# Designing a nanobody against ribosome-binding factor A

Target, ribosome-binding factor A from Bdellovibrionota: MAKKSFKKEKYTERLVLEINSFLRTGASDPRLSFLSVTKVEMSVDYSYADIYWDTFDISRRGDCKKAIEAAAPKIRSQLAKVLQVRQVPELRFVYDSQFVEEQKISDLLNSEKELGKSFSDDDSNEDEE

Starting nanobody, numbered sequentially along its chain: EVQLVESGGGQVETGGSLRLSCQASGSVSSIFVMAWFRQRPGKEREFVATIDMKRPATTYGSSVKGRFTISRDNAKSTVYLQMNSLKPEDTAVYYCYAKGLKSRSWGQGTQVTVSS

Folding the sequences together gives this model.
């Protein structure tokens, strides 16, 4: 069993939930409606947390970065209240490019299918030579 | 965890309307944002619209603003895309997308074809 990481995993999962809840219900900045926290990674000593985030609309990444960084003090304050802890890690925001990379790969594969004319499922029966 | 099923696609004439639906199942209570994307022939998948599942917030891509409306029915775990004043440029495969606490899910897509 993964006993060494269970407590940290539960804590980071709760951070993801609570930060997203704040972004959805507690924050007034409209730029935050395009932003989501995707995961949290804690330092070994719990002194800081890397908060990974993305946005649906890549063209708004810069505005979203500014917005979440500006919200950091309120996010920390809300986390301290909700988690009932005296020490909340310092928050560092990291853009998560995974969604964009997955989109690019998917688009490339679809392009190759169109060029290869695989609509007939040609491998189903006849192999050309 | 979360499965998405789109419906409502089809063929329609220029100026017509269609309504797409996307029903979510599985761990739906963890979903906090849903969105529509589309992939036009020969183009990259592009953002169309998004809706916050917790508060009244929506956003649209510039090419569809004013013509398309995203809405939700949380009781049915369903998101809709009302598409009005359709143009041939709107011809695409439309994909539903959901972000939840531990999951990101795509639907399989539904074809929309706008004929001139």

All structures and binding effects here are computed estimates that only experiments could confirm.

## CDR2 and its neighbours

Round 1. Do isoleucine in place of Val33 (CDR1) and tryptophan in place of Asp52 (CDR2) make the binder stick better?

Result: No, predicted binding is worse, so the starting design remains the reference. Val33 touches target Arg24 and Phe56, while Asp52 forms a salt bridge with that arginine. Tryptophan cannot supply the charge, but the variant has no reliable pose to show what happens instead.

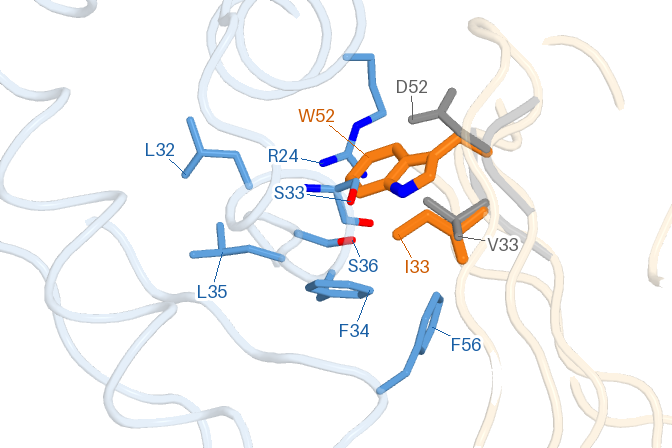
Trp52 and Ile33 overlaid on the reference pose near target Arg24 and Phe56, with old side chains gray, new ones orange and target residues blue. The close-ups each come from a single predicted structure, whose polar contacts are dashed; only those that persist from model to model count as bonds in the text.

Round 2. Where do tryptophan in place of Asp52 and asparagine in place of Lys102 (CDR3) belong: stronger binder, weaker binder or no change?

Result: Weaker binder, by prediction. The pair removes the charges that meet target Arg24 and Glu13. Either loss could matter, and the variant's placement is uncertain.

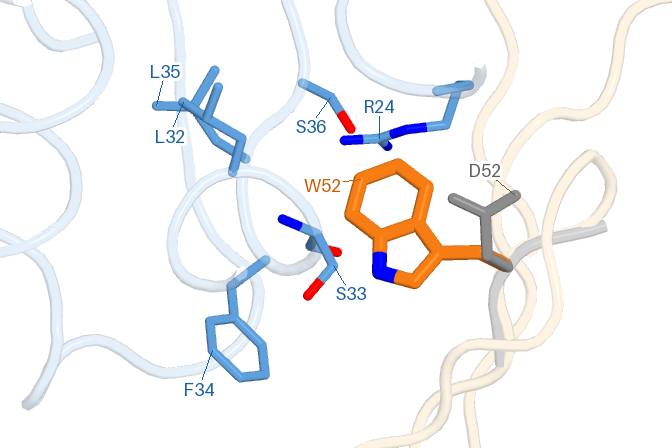
Trp52 overlaid on the reference pose near target Arg24 and Phe34.

Round 3. With leucine in place of Phe32, glutamate in place of Asp52 and serine in place of Lys54, how would the binder fare?

Result: Likely worse than the reference. All three original residues contact target Arg24, and Phe32 also meets target Asn20 and Ser36. Glutamate keeps the charge but reaches farther, while the other side chains shrink. This may loosen the fit, though no dependable pose emerges.

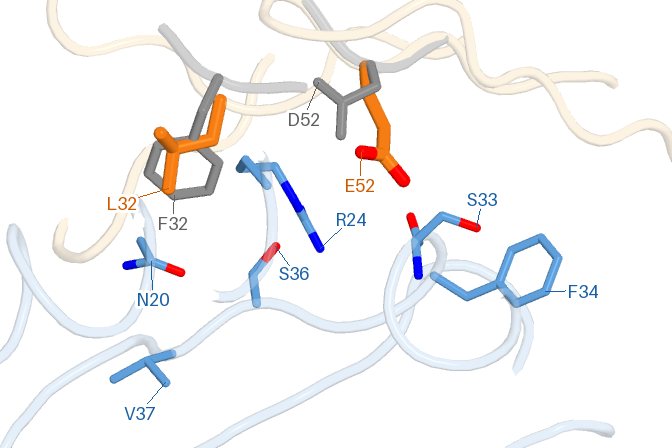
Leu32 and Glu52 overlaid on the reference pose near target Asn20, Arg24 and Ser36.

Round 4. Does a variant with tyrosine in place of Arg55, isoleucine in place of Thr59 and asparagine in place of Lys99 lose affinity?

Result: Yes, predicted affinity is lost. In CDR2, Arg55 hydrogen-bonds to the target backbone at Leu23 and Arg24, and Thr59 rests against target Phe34. In CDR3, Lys99 pairs with target Asp54. The new contacts are unresolved, so no single change can be blamed.

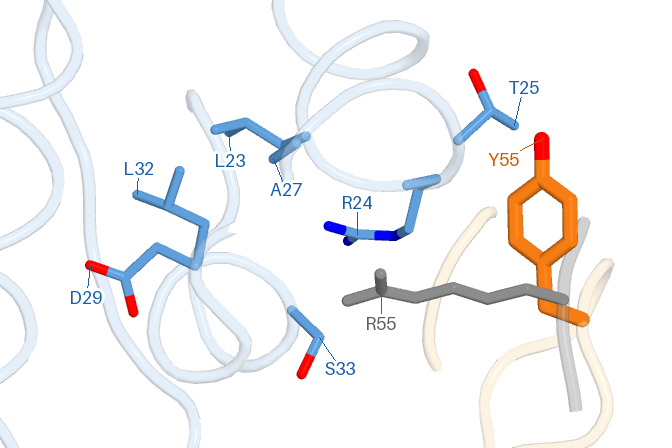
Tyr55 near target Leu23, Arg24 and Thr25.

Round 5. Do glutamate in place of Asp52, glycine in place of Ala57 and glutamine in place of Lys102 favour or disfavour binding?

Result: They disfavour predicted binding. Ala57 has no lasting target contact, but glycine may loosen CDR2, and glutamine gives up the charge pairing with target Glu13. Without a trustworthy pose, these explanations are tentative.

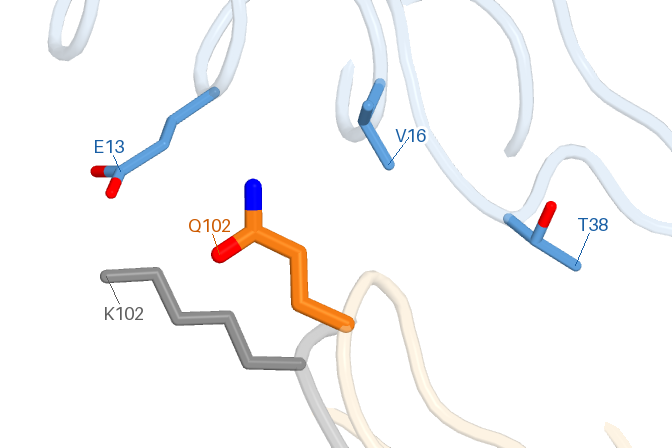
Gln102 overlaid on the reference pose near target Glu13 and Val16.

Round 6. True or false: tryptophan in place of Asp52 and glutamine in place of Lys99 strengthen binding?

Result: True, predicted binding improves greatly, and this variant becomes the reference. Salt bridges to target Arg24 and Asp54 disappear. Instead, Trp52 spreads across target Asn20, Arg24, Ser36 and Phe56, and Gln99 hydrogen-bonds to Ser36. Binder Thr59 also gains a hydrogen bond to the backbone of target Ser33.

Trp52 fares poorly in rounds 1 and 2, where Lys99 remains, so its broad ring may need a neutral neighbour. Gln99 is never tested alone, however, and the credit belongs to the pair.

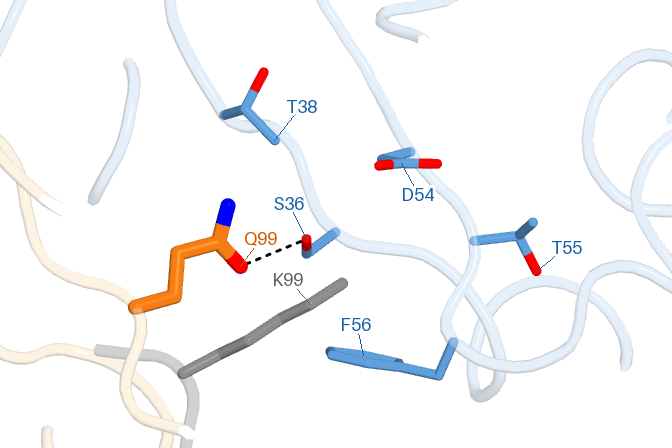
Gln99 near target Ser36, Asp54 and Phe56.

## CDR3 and the flanking contacts

Round 7. Do leucine in place of Thr59 and glutamate in place of Leu101 help the binder stick?

Result: No, predicted binding is much worse. Leucine lacks the hydroxyl with which Thr59 can bond to target Ser33. Leu101 lies against target Glu13, Val16 and Leu17, where glutamate would plausibly face both charge repulsion and a greasy surface. The variant cannot be placed reliably.

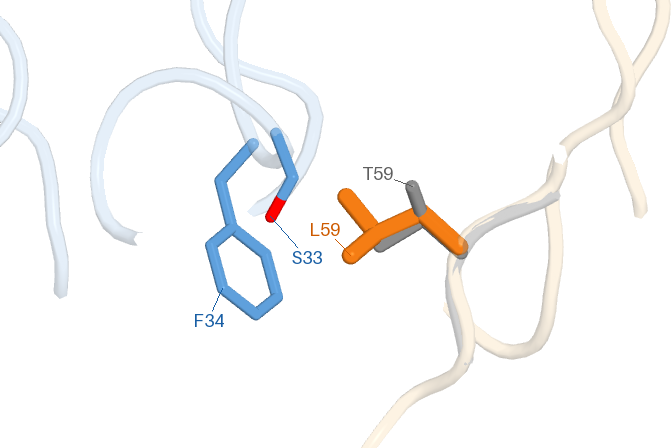
Leu59 overlaid on the reference pose near target Ser33 and Phe34.

Round 8. Which bin suits lysine in place of Tyr97 with leucine in place of Gln99: stronger, weaker or unchanged?

Result: A much weaker binder is predicted. Lysine puts a charge where Tyr97 meets target Phe99, and leucine cannot reproduce glutamine's hydrogen bond to target Ser36. Both may hurt, though the pose is too uncertain to tell.

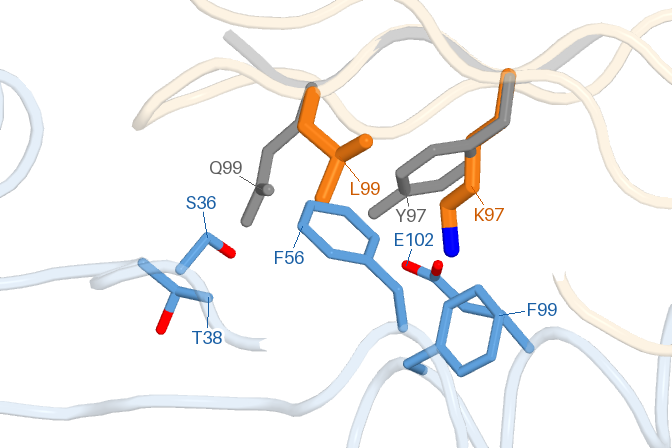
Leu99 and Lys97 overlaid on the reference pose near target Ser36 and Phe99.

Round 9. How would the binder fare with leucine in place of Arg55, tyrosine in place of Lys102 and serine in place of Arg104?

Result: Likely far worse than the reference. Arg55 now hydrogen-bonds to target Ser21 and Thr25, Lys102 pairs with target Glu9 and Glu13, and Arg104 with target Asp96. Removing so much positive charge probably suits this acidic surface poorly, but no convincing pose is found.

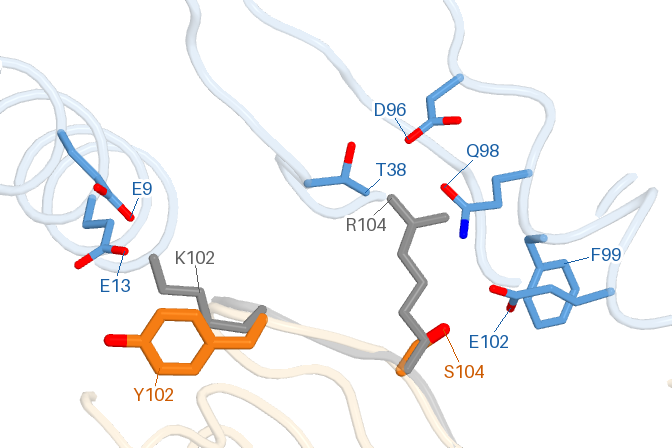
Ser104 and Tyr102 overlaid on the reference pose near target Glu9, Glu13 and Asp96.

Round 10. Do glycine in place of Ser30, phenylalanine in place of Trp52 and leucine in place of Lys102 cost affinity?

Result: Yes, much predicted affinity is lost, and the binder shifts. Position 30 has no steady contact either way. Phe52 retains target Phe56 but trades Asn20, Arg24 and Ser36 for Ser33 and Phe34. Leu102 leaves the target glutamates for Leu17. The smaller ring and lost charge may together let the binder slide.

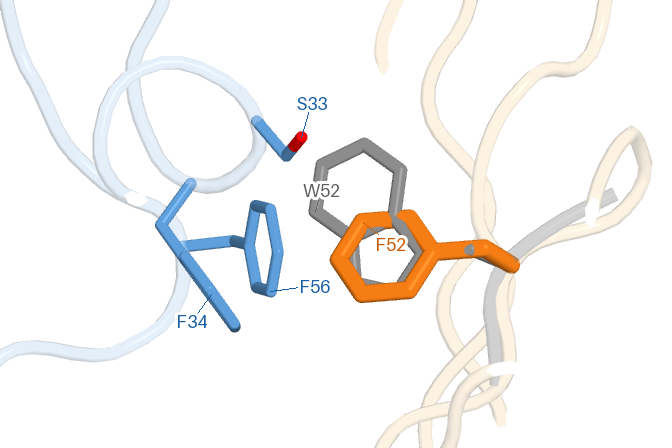
Phe52 near target Ser33, Phe34 and Phe56, with the old binder overlaid on the new pose.

## Around the target's helices and Phe56

Round 11. Do isoleucine in place of Val33, arginine in place of Met53 and glycine in place of Arg55 favour or disfavour binding?

Result: They favour predicted binding, and this variant becomes the reference. Ile33 keeps valine's contact with target Phe56, position 53 remains without a steady partner, and Gly55 gives up the bonds to target Ser21 and Thr25. Binder Trp52 now reaches Ser21, perhaps because glycine leaves room. The contacts do not clearly explain the gain.

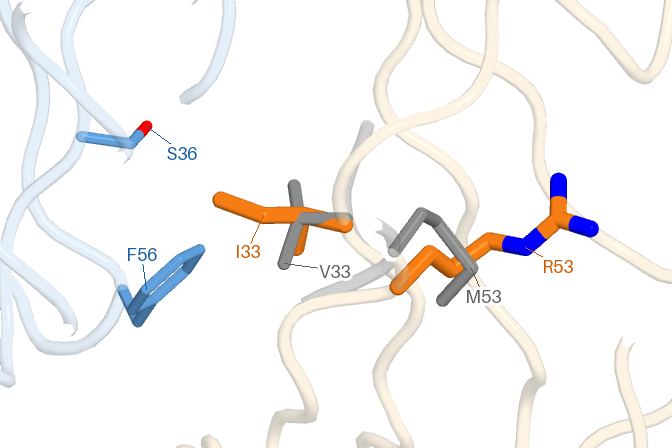
Ile33 and Arg53, with target Ser36 and Phe56.

Round 12. True or false: isoleucine in place of Leu101 and leucine in place of Arg104 strengthen binding?

Result: False; predicted binding gets weaker. Ile101 keeps target Glu13 and Leu17 but loses Val16. Leu104 touches only target Gln98, surrendering salt bridges to Asp54 and Asp96 and contact with Thr38 and Phe99. Both shape and charge seem less well matched.

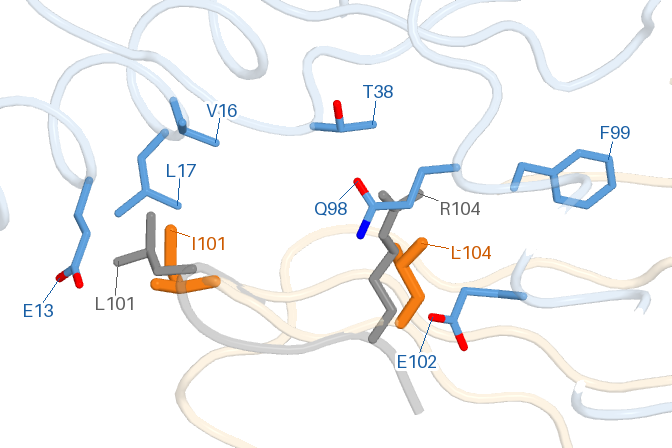
Leu104 and Ile101 near target Val16, Leu17, Thr38 and Gln98.

Round 13. Does the binder stick better with asparagine in place of Phe32, phenylalanine in place of Thr59 and serine in place of Gln99?

Result: No, predicted binding is much worse. Phe32 now covers target Val16 and Leu17, a nonpolar patch ill suited to asparagine. Phe59 lacks threonine's hydroxyl, and serine may be too short for Gln99's bonds to target Ser36 and the Val37 backbone. No reliable pose confirms these inferences.

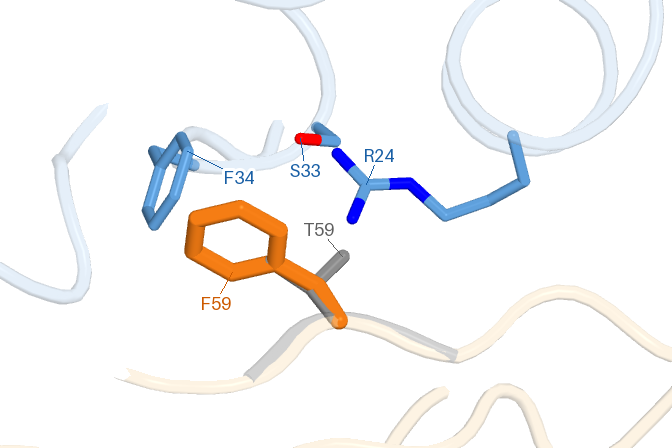
Phe59 overlaid on the reference pose near target Ser33 and Phe34.

Round 14. Where do isoleucine in place of Phe32, serine in place of Arg53 and tyrosine in place of Lys102 fall: stronger, weaker or unchanged?

Result: Essentially no predicted change, so the reference stays. Ile32 meets target Asn20 instead of Val16 and Leu17, and Ser53, like arginine, has no steady contact. Tyr102 loses the salt bridges but touches and hydrogen-bonds to target Glu13, which may compensate.

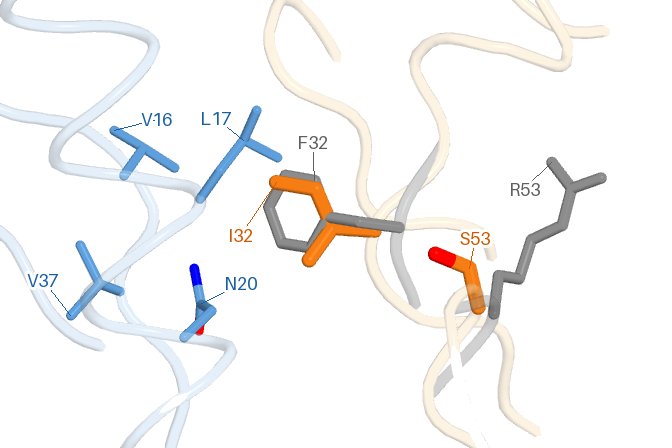
Ile32 and Ser53, with target Val16, Leu17 and Asn20.

Round 15. How would the binder fare with glutamine in place of Thr50, phenylalanine in place of Tyr97 and lysine in place of Arg104?

Result: Likely far worse than the reference. Thr50 sits against target Phe56, where glutamine may crowd, while Tyr97 only grazes target Phe99. Lysine keeps the charge but lacks arginine's broad tip for engaging target Asp54 and Asp96. The unresolved pose leaves the cause open.

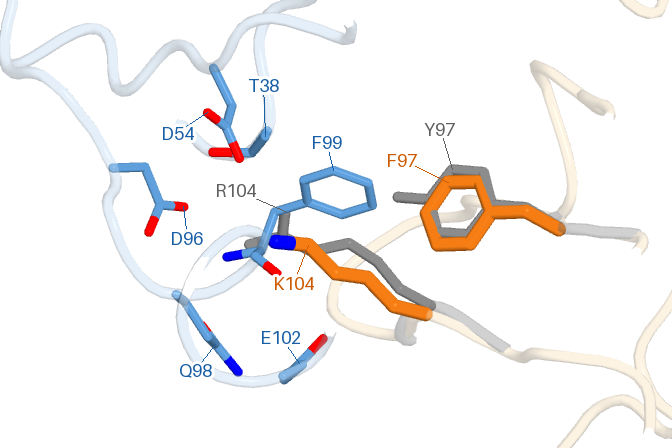
Lys104 and Phe97 overlaid on the reference pose near target Asp54, Asp96 and Phe99.

## What the target wants

The best design comes from round 11 and carries Ile33, Trp52, Arg53, Gly55 and Gln99. It is predicted to bind far better than the start, with a confidently modelled interface.

Final sequence: EVQLVESGGGQVETGGSLRLSCQASGSVSSIFIMAWFRQRPGKEREFVATIWRKGPATTYGSSVKGRFTISRDNAKSTVYLQMNSLKPEDTAVYYCYAQGLKSRSWGQGTQVTVSS

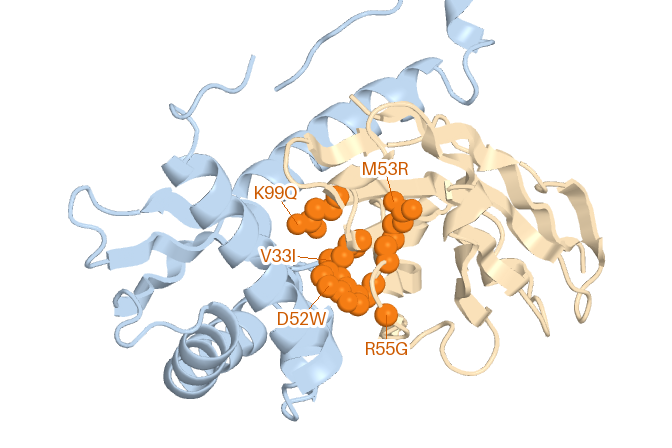
The final complex, target pale blue and binder pale orange, with side chains that differ from the start as orange spheres.

The predictions favour a large aromatic, Trp52, against target Asn20, Ser21 and Arg24, paired with neutral Gln99 bonding to the strand at target Ser36 and Val37. Binder Ile33, Phe37, Phe47 and Thr50 enclose target Phe56, while binder Phe37 and Trp106 cover target Phe99. Around this core, they favour small, polar Thr59 by target Ser33, nonpolar Leu101 on target Val16 and Leu17, and Arg104 between target Asp54 and Asp96.

Binder positions 32, 53 and 102 allow some variation, with lysine or tyrosine at 102 able to engage target Glu13. Although every round combines changes, the predictions argue against shrinking Trp52, putting larger nonpolar residues at 59, making 101 acidic, or replacing Gln99 or Arg104.